Mutating a minibinder against a DUF4252 domain protein

The target is a DUF4252 domain-containing protein from Bacteroidota: MRKITLLGIFIPILSFAQIDNKIEGLTLDMPCELEYTRNLGNQNNYACVVQDNNDRIKQYSVTVQNLFEDMNGLDQETLKAYKDQFLKTAKENATSNGEKTESIVLPNGQKALKIESYLTYSGHKFLNTSIVFLYKQKSFIVNLTTNDLEKSNNLTNRIKIK

The starting design is an 88-residue minibinder: MSKFEKLGKGGKSGKEKKFEKLFKAFSEIFKLFNALNKLQSAAFILKASSDDDSDEDILAFIEDLLDDVEEKLEAAFEKLIEILADDD

The predicted pose of the binder on its target:
């Protein structure tokens, strides 16, 4: 019988080319499959890892916060003010921590904040890049953490908003 | 009104006070949310890069910080729910 080989075909190699991950209404083009890792209240976390056999590690992650389901119950002025304050607070927090920020616009006109920061453990240095935005009444942090310290990531381009 | 991002405009109504409480609650939740994300990334990197050494004390410390952040995040969500349920 010929049933067993189908599982082997889907797993080993095609995963590294380009993968459309659908995470809570967002499409993310990642080099690996995002897997659910943790839940805390209204917050879900997903992650995947690409590791060269040399020491180059890239962890992609998405953290989704479902602050309240009925943001349509807020009037338009309140919703706009909340959205503006959310990104302003994110920028102020990042700046107060000495992190580099850049206001950006995603493909569908969605405003976002790009945050770059460094994380050092026992002399090893990592670059953390986060794209922070609100979309469909959820807050998202799309994140890349890597010990490849060159600015070679294109994390913003991986966010496909329809 | 929408030109004035600050909440200090006139202290007019219960709606504006609820607005300010919501902003503060969402801001606190975001800070904890971001901290959790960074700690999870740090823990992952240490696990992946320390297969051949003893960084277990650092990993245990990060896990304790994750627990602390998660506890604070739960408290922040409970406060948000209280504000949303408050008619005043």
């Amino acid at each position: 019988m010929r049933k067993i080989t189908l599982l082997g075909i889907f797993i080993p190699i095609l995963s590294f080319a380009q993968i459309d991950n659908k995470i809570e209404g967002l499409t993310l083009d990642m080099p690996c499959e995002l897997e659910y890792t943790r839940n805390l209240g209204n917050q879900n976390n997903y992650a995947c890892v690409v590791q060269d056999n040399n020491d180059r590690i890239k962890q992609y992650s998405v953290t989704v916060q479902n602050l309240f389901e009925d943001m349509n119950g807020l009037d338009q002025e309140t919703l706009k003010a909340y959205k503006d304050q959310f990104l302003k607070t994110a920028k102020e927090n990042a700046t107060s921590n000495g992190e580099k920020t850049e206001s950006i616009v995603l493909p569908n006109g969605q405003k976002a904040l790009k945050i770059e920061s460094y994380l050092t453990y026992s002399g090893h240095k990592f670059l953390n890049t986060s794209i922070v935005f609100l979309y469909k009444q959820k807050s998202f942090i799309v994140n890349l953490t890597t010990n490849d310290l060159e600015k070679s990531n294109n994390l913003t381009n991986r966010i496909k908003i329809k | 009104m929408s030109k004035f991002e600050k909440l200090g405009k006139g202290g007019k109504s219960g709606k504006e006070k609820k607005f300010e409480k919501l902003f503060k609650a969402f801001s606190e939740i975001f800070k904890l949310f971001n901290a959790l994300n960074k700690l999870q990334s740090a823990a992952f990197i240490l696990k992946a890069s320390s297969d051949d050494d003893s960084d277990e004390d650092i990993l245990a410390f990060i896990e304790d910080l994750l627990d602390d952040v998660e506890e604070k995040l739960e408290a922040a969500f409970e406060k948000l729910i209280e504000i949303l349920a408050d008619d005043d």

The site centres on target strands bearing Thr63, Gln65, Ile141, Asn143 and Thr145. Around them lie a helix carrying Phe86, Thr89 and Ala90, an aromatic patch at Tyr121 and Phe126, and an edge formed by Arg38 and Leu40. The binder meets this surface with its second and third helices.

Every structure and verdict here comes from computed predictions of the interface, and no affinity has been measured. Each mutant is compared with the template, meaning the best design so far. Mutations always refer to the binder.

Introduced into the starting design, L84A is a neutral change for predicted binding. Leu84, in the third helix, has no lasting contact with the target, whereas alanine touches target Phe68 in a shifted pose. Binder Phe19 also swaps partners, so gains and losses may cancel. The template is unchanged.

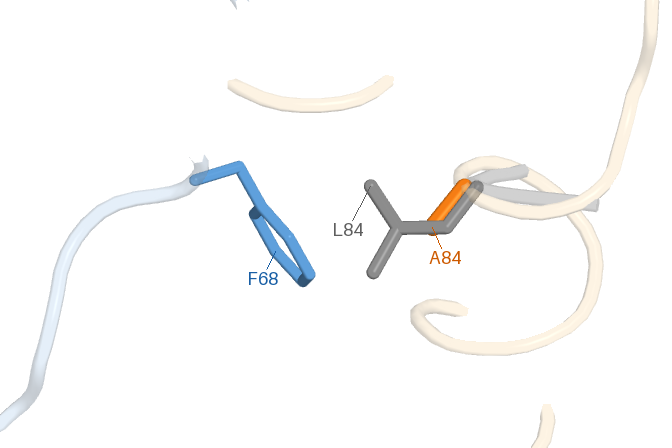
L84A near target Phe68, with the old binder laid onto the new pose, the old side chain gray, the new one orange and target residues blue. Only one of the repeated predictions is pictured each time, with dashes for its possible hydrogen bonds; only those that persist from model to model count as bonds in the text.

With I45V introduced, the predicted affinity rises sharply. In the second helix, Ile45 lies against target Phe126 and Thr145, while valine keeps Phe126 and trades Thr145 for Leu119. The pose shifts, and binder Phe30, Phe33 and Asn37 all gain contacts. Removing one carbon may let the whole helix seat better. This mutant becomes the template.

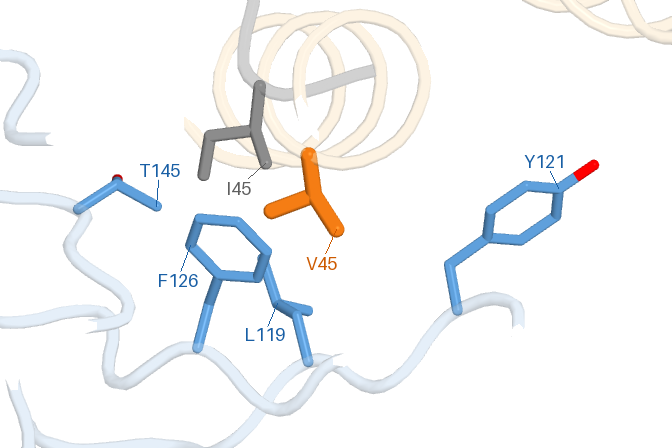
I45V with target Leu119, Tyr121, Phe126 and Thr145.

Introduce S41A and what you get is a large decline in predicted binding. Ser41, one turn from Val45, hydrogen-bonds to target Asn128 and Thr145, whereas alanine merely rests against Thr145. A methyl group with no hydroxyl probably suits this polar spot poorly, and two more distant contacts also disappear. Serine stays.

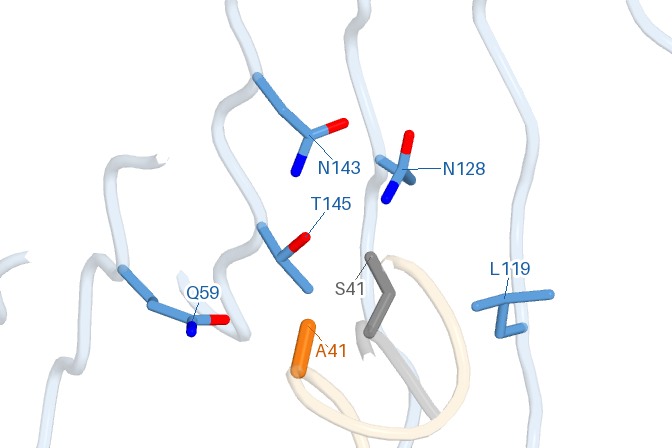
S41A with target Gln59, Asn128, Asn143 and Thr145.

Together, F23K and S41G are a neutral change for modelled binding. Lysine loosens the second helix's contact with target Gln85, and glycine gives up both serine hydrogen bonds. However, the pose shifts, and binder Ser27 and Asn37 form new bonds to target Asn93 and Thr63. Losing the hydroxyl at 41 is therefore not always costly, perhaps because the helix can resettle. Neither mutation is kept.

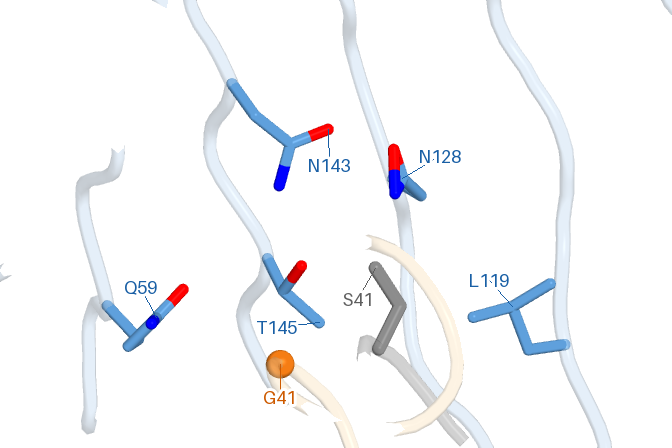
S41G with target Gln59, Asn128, Asn143 and Thr145.

With F30Y and F33W introduced, the predicted affinity rises. Tyr30 keeps the phenylalanine's contacts with target Phe86, Thr89, Ala90 and Asn93, but loses Val132. Trp33 retains the old strand contacts, adds target Val64, Phe86 and Phe140, and hydrogen-bonds to Thr63. A larger ring with a hydrogen-bond donor plausibly suits this partly polar surface, though the pose also moves and neither mutation can take sole credit. Both enter the template.

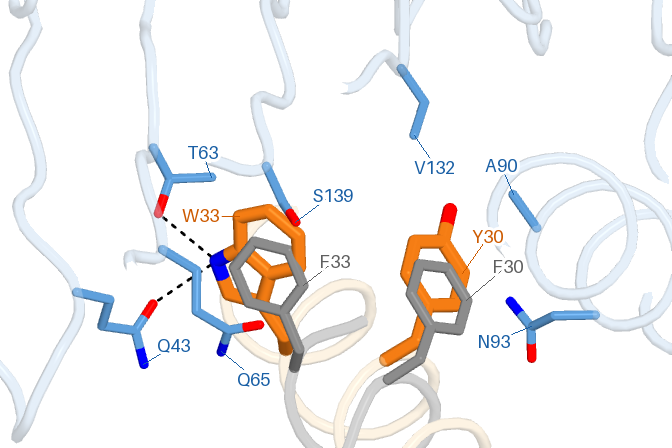
F30Y and F33W with target Gln43, Thr63, Gln65, Ala90 and Asn93.

Introduce F23Y and what you get is no real shift in predicted binding. The ring moves from target Ala81 to Gln85 and gains a hydrogen bond to Glu92. Such a bond may earn little if it only replaces bonds to water. Phe23 remains.

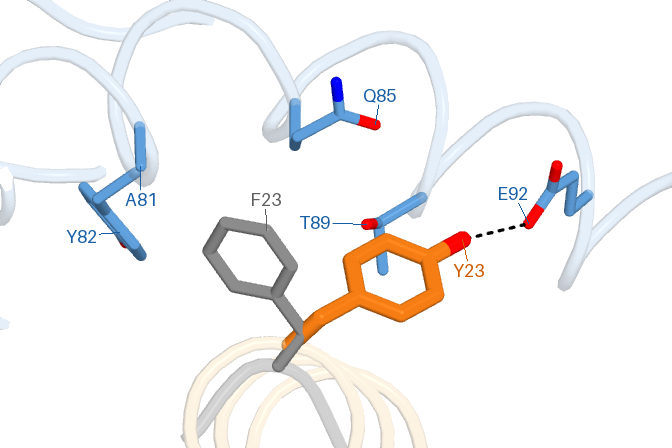
F23Y with target Ala81, Gln85 and Glu92.

In combination, Y30F and F77N are a major setback for predicted binding. Phe30 regains target Val132 but loses Phe86, Thr89 and Asn93. In the third helix, Phe77 lies against target Asn42 and Gln65, while the smaller asparagine only grazes Asn42, and the pose shifts. Earlier templates managed with Phe30, which casts suspicion on losing the ring at 77, but this mutant cannot separate the two. Both are discarded.

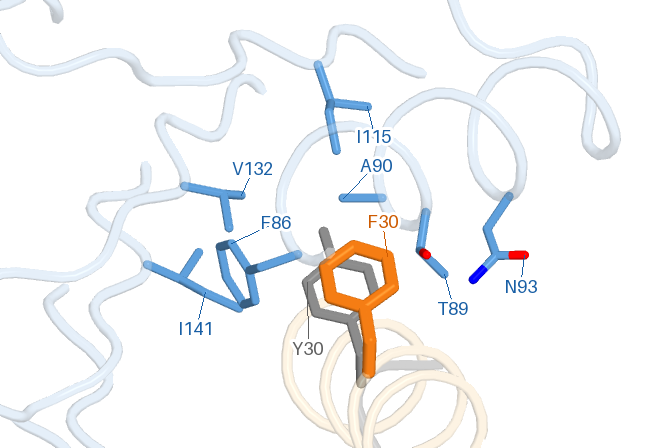
Y30F with target Phe86, Thr89, Ala90, Asn93 and Val132.

With F44Y and K47Y introduced, the computed affinity holds steady. In the second helix, Tyr44 keeps target Ala47 and Gln59 and exchanges Thr37 for Leu6. Tyr47 reaches target Ile9, where lysine had no regular partner. These contacts near the target's N-terminus seem to add little, and the template stands.

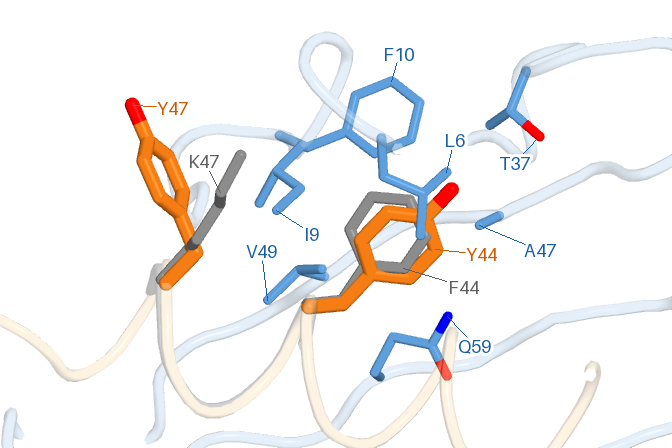
F44Y and K47Y with target Leu6, Ile9, Ala47 and Gln59.

Introduce E70A and I81K, both in the third helix, and what you get is an improvement in predicted binding. Glu70 forms a salt bridge with target Arg38 and touches Arg2 and Leu40, while alanine keeps only Leu40. Lys81 just brushes target Asp70, where isoleucine had no stable contact. Binder Leu73 gains target Gly41 and Gln43. A small side chain beside Leu40 may help the helix settle, or lysine may offer a favorable charge, but their shares are unknown. Both are carried forward.

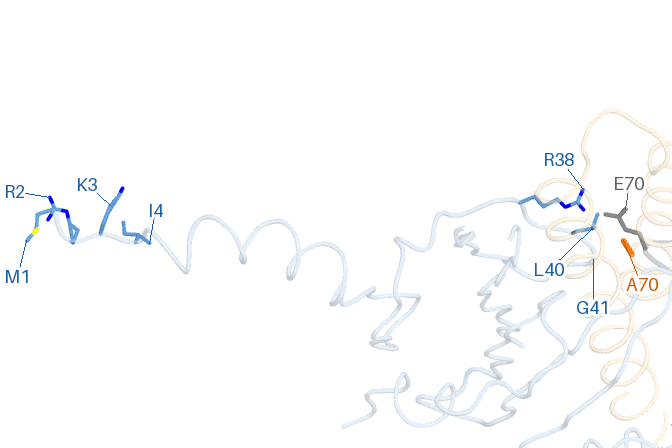
E70A with target Arg2, Arg38, Leu40 and Gly41.

As a pair, S41G and E74I are neutral for predicted binding. Glycine loses the hydrogen bonds that serine now makes to target Gln59 and Asn143, while position 74, in the third helix, moves from target Gly41 to Leu40. Binder Asn37 again picks up a bond to target Thr63, possibly compensating. Neither mutation is retained.

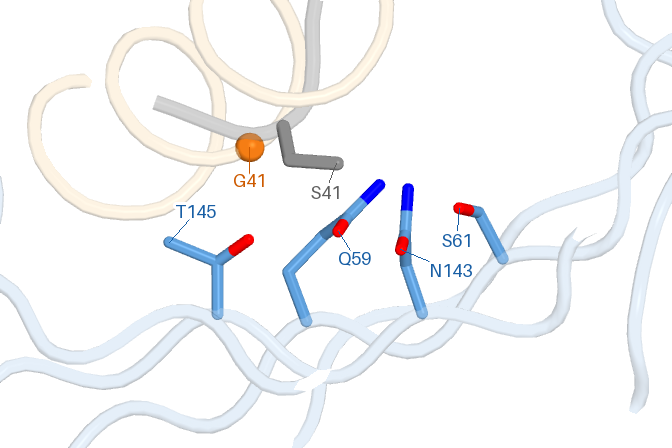
S41G with target Gln59, Ser61, Asn143 and Thr145.

With K3Y introduced, the expected affinity holds steady. Lys3 sits in a loop with no persistent target contact, and tyrosine only skims target Ala81, probably too lightly to matter. The template keeps lysine.

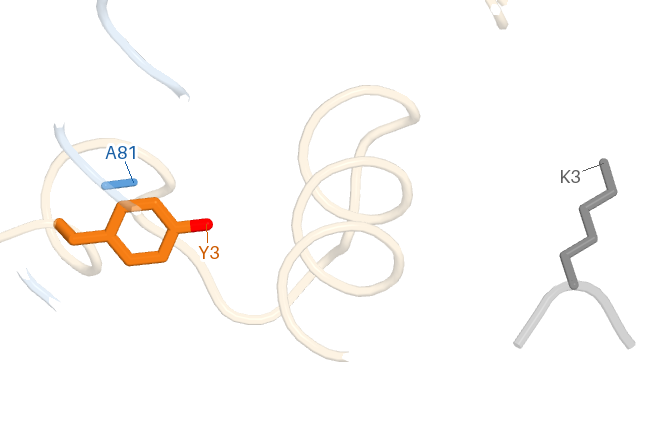
K3Y near target Ala81, with the old binder laid onto the new pose.

Introduce I29Q and L80I and what you get is essentially no shift in predicted binding. In the second helix, glutamine turns a glancing contact with target Gln65 into a hydrogen bond. In the third, Ile80 keeps target Met71 but loses Leu67. The polar gain may offset the hydrophobic loss, and neither mutation is adopted.

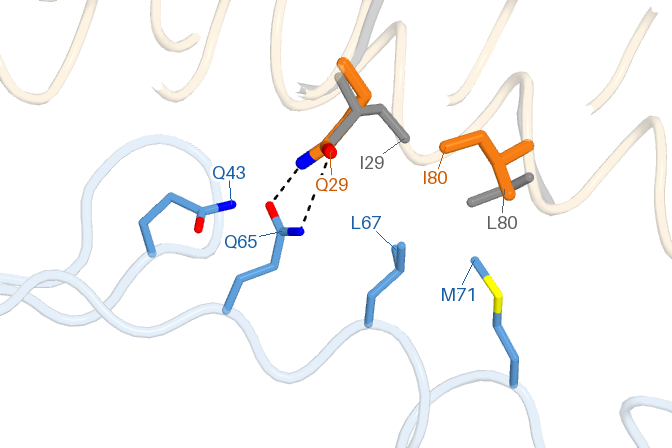
I29Q and L80I with target Gln43, Gln65, Leu67 and Met71.

Introduced together, Y30Q and D55R are a setback for predicted binding. Gln30 hydrogen-bonds to the backbone of target Phe86 and Ala90, but lacks the ring and loses Asn93. In the third helix, Asp55 hydrogen-bonds to target His124, whereas arginine finds no lasting partner. Either loss could be responsible, so Tyr30 and Asp55 stay.

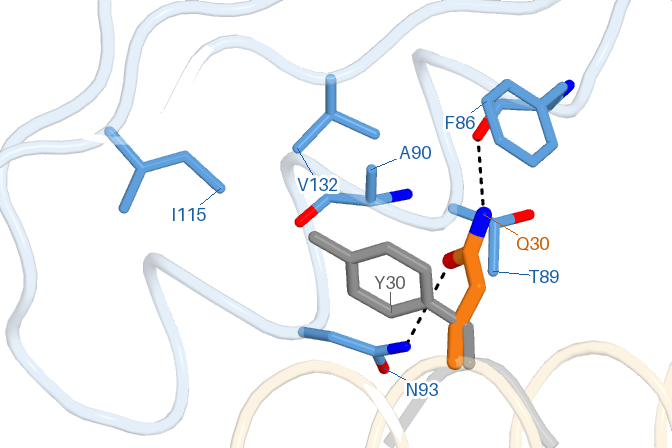
Y30Q with target Phe86, Thr89, Ala90 and Asn93.

With N37S and A42V introduced in the second helix, the modelled affinity holds steady. Asn37 touches target Ile141 and hydrogen-bonds to Asn143, while the shorter serine touches Thr63 instead. Val42 meets target Tyr121 and Phe126 just as alanine does, suggesting room for either. The template is unchanged.

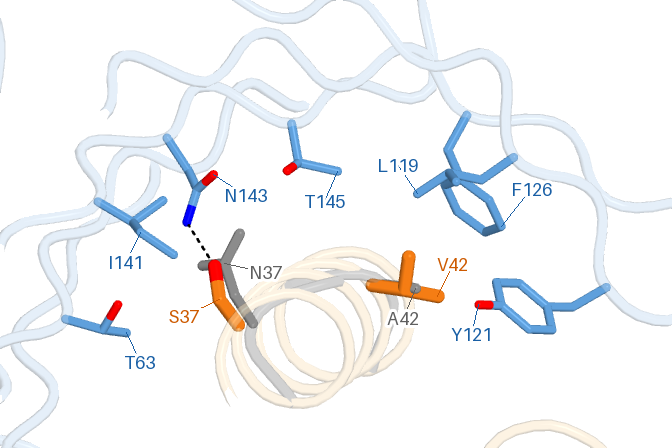
N37S and A42V with target Thr63, Tyr121, Phe126, Ile141 and Asn143.

Introduce N37V and E74I and what you get is no clear shift in predicted binding. Valine loses the hydrogen bond to target Asn143 but still touches it and Ile141, and adds Thr63. Ile74 meets target Gly41, as glutamate does. The bond from position 37 again looks dispensable, and neither mutation is kept.

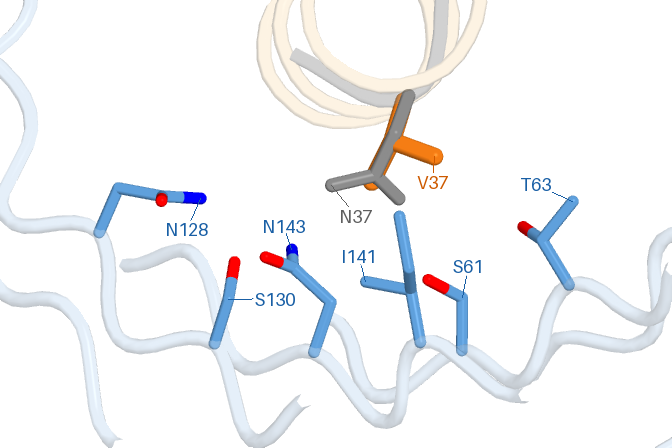
N37V with target Thr63, Ile141 and Asn143.

Made together in the third helix, I58V and L73F are neutral for predicted binding. Val58 keeps target Ser122 and His124 and adds Tyr121, while position 73 trades target Gly41 and Gln43 for Leu40. Both positions seem to tolerate another hydrophobic shape, and the template stays.

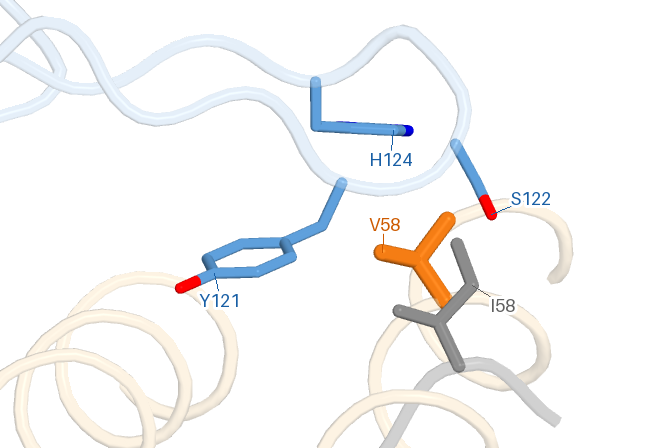
I58V with target Tyr121, Ser122 and His124.

The best design overall carries F30Y, F33W, I45V, E70A and I81K. It is predicted to bind far better than the start, with a confidently modelled interface: MSKFEKLGKGGKSGKEKKFEKLFKAFSEIYKLWNALNKLQSAAFVLKASSDDDSDEDILAFIEDLLDDVAEKLEAAFEKLKEILADDD

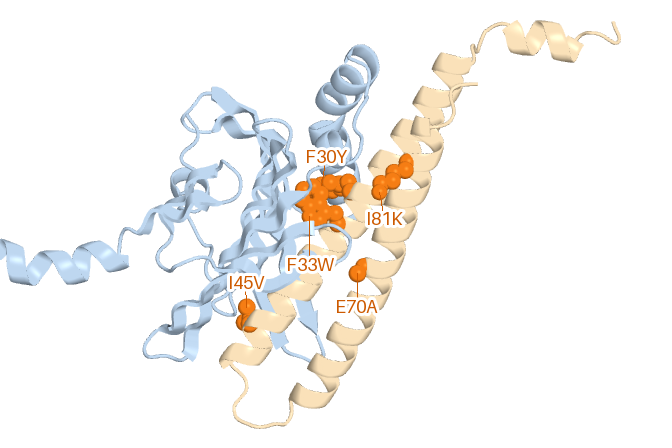
The final complex, with the target pale blue, the binder pale orange and side chains that differ from the start as orange spheres.

For this target, the predictions favor an interface carried mainly by the binder's second helix. They favor tyrosine at 30 against the target's Phe86 helix, paired with tryptophan at 33 across the strands near Thr63 and Ile141. Valine at 45, beside target Phe126, gives the clearest individual gain. Position 41 suits serine among polar neighbors, with glycine tolerated in the pairs tried and alanine best avoided.

On the third helix, the predictions favor alanine at 70 beside target Leu40, together with lysine at 81, even at the cost of a salt bridge. It is prudent to keep the rings at 30 and 77 and the aspartate at 55, although the evidence comes from paired mutations. Positions 23, 37, 42 and 74 appear more forgiving, and extra hydrogen bonds or light contacts at the margins bring little predicted benefit.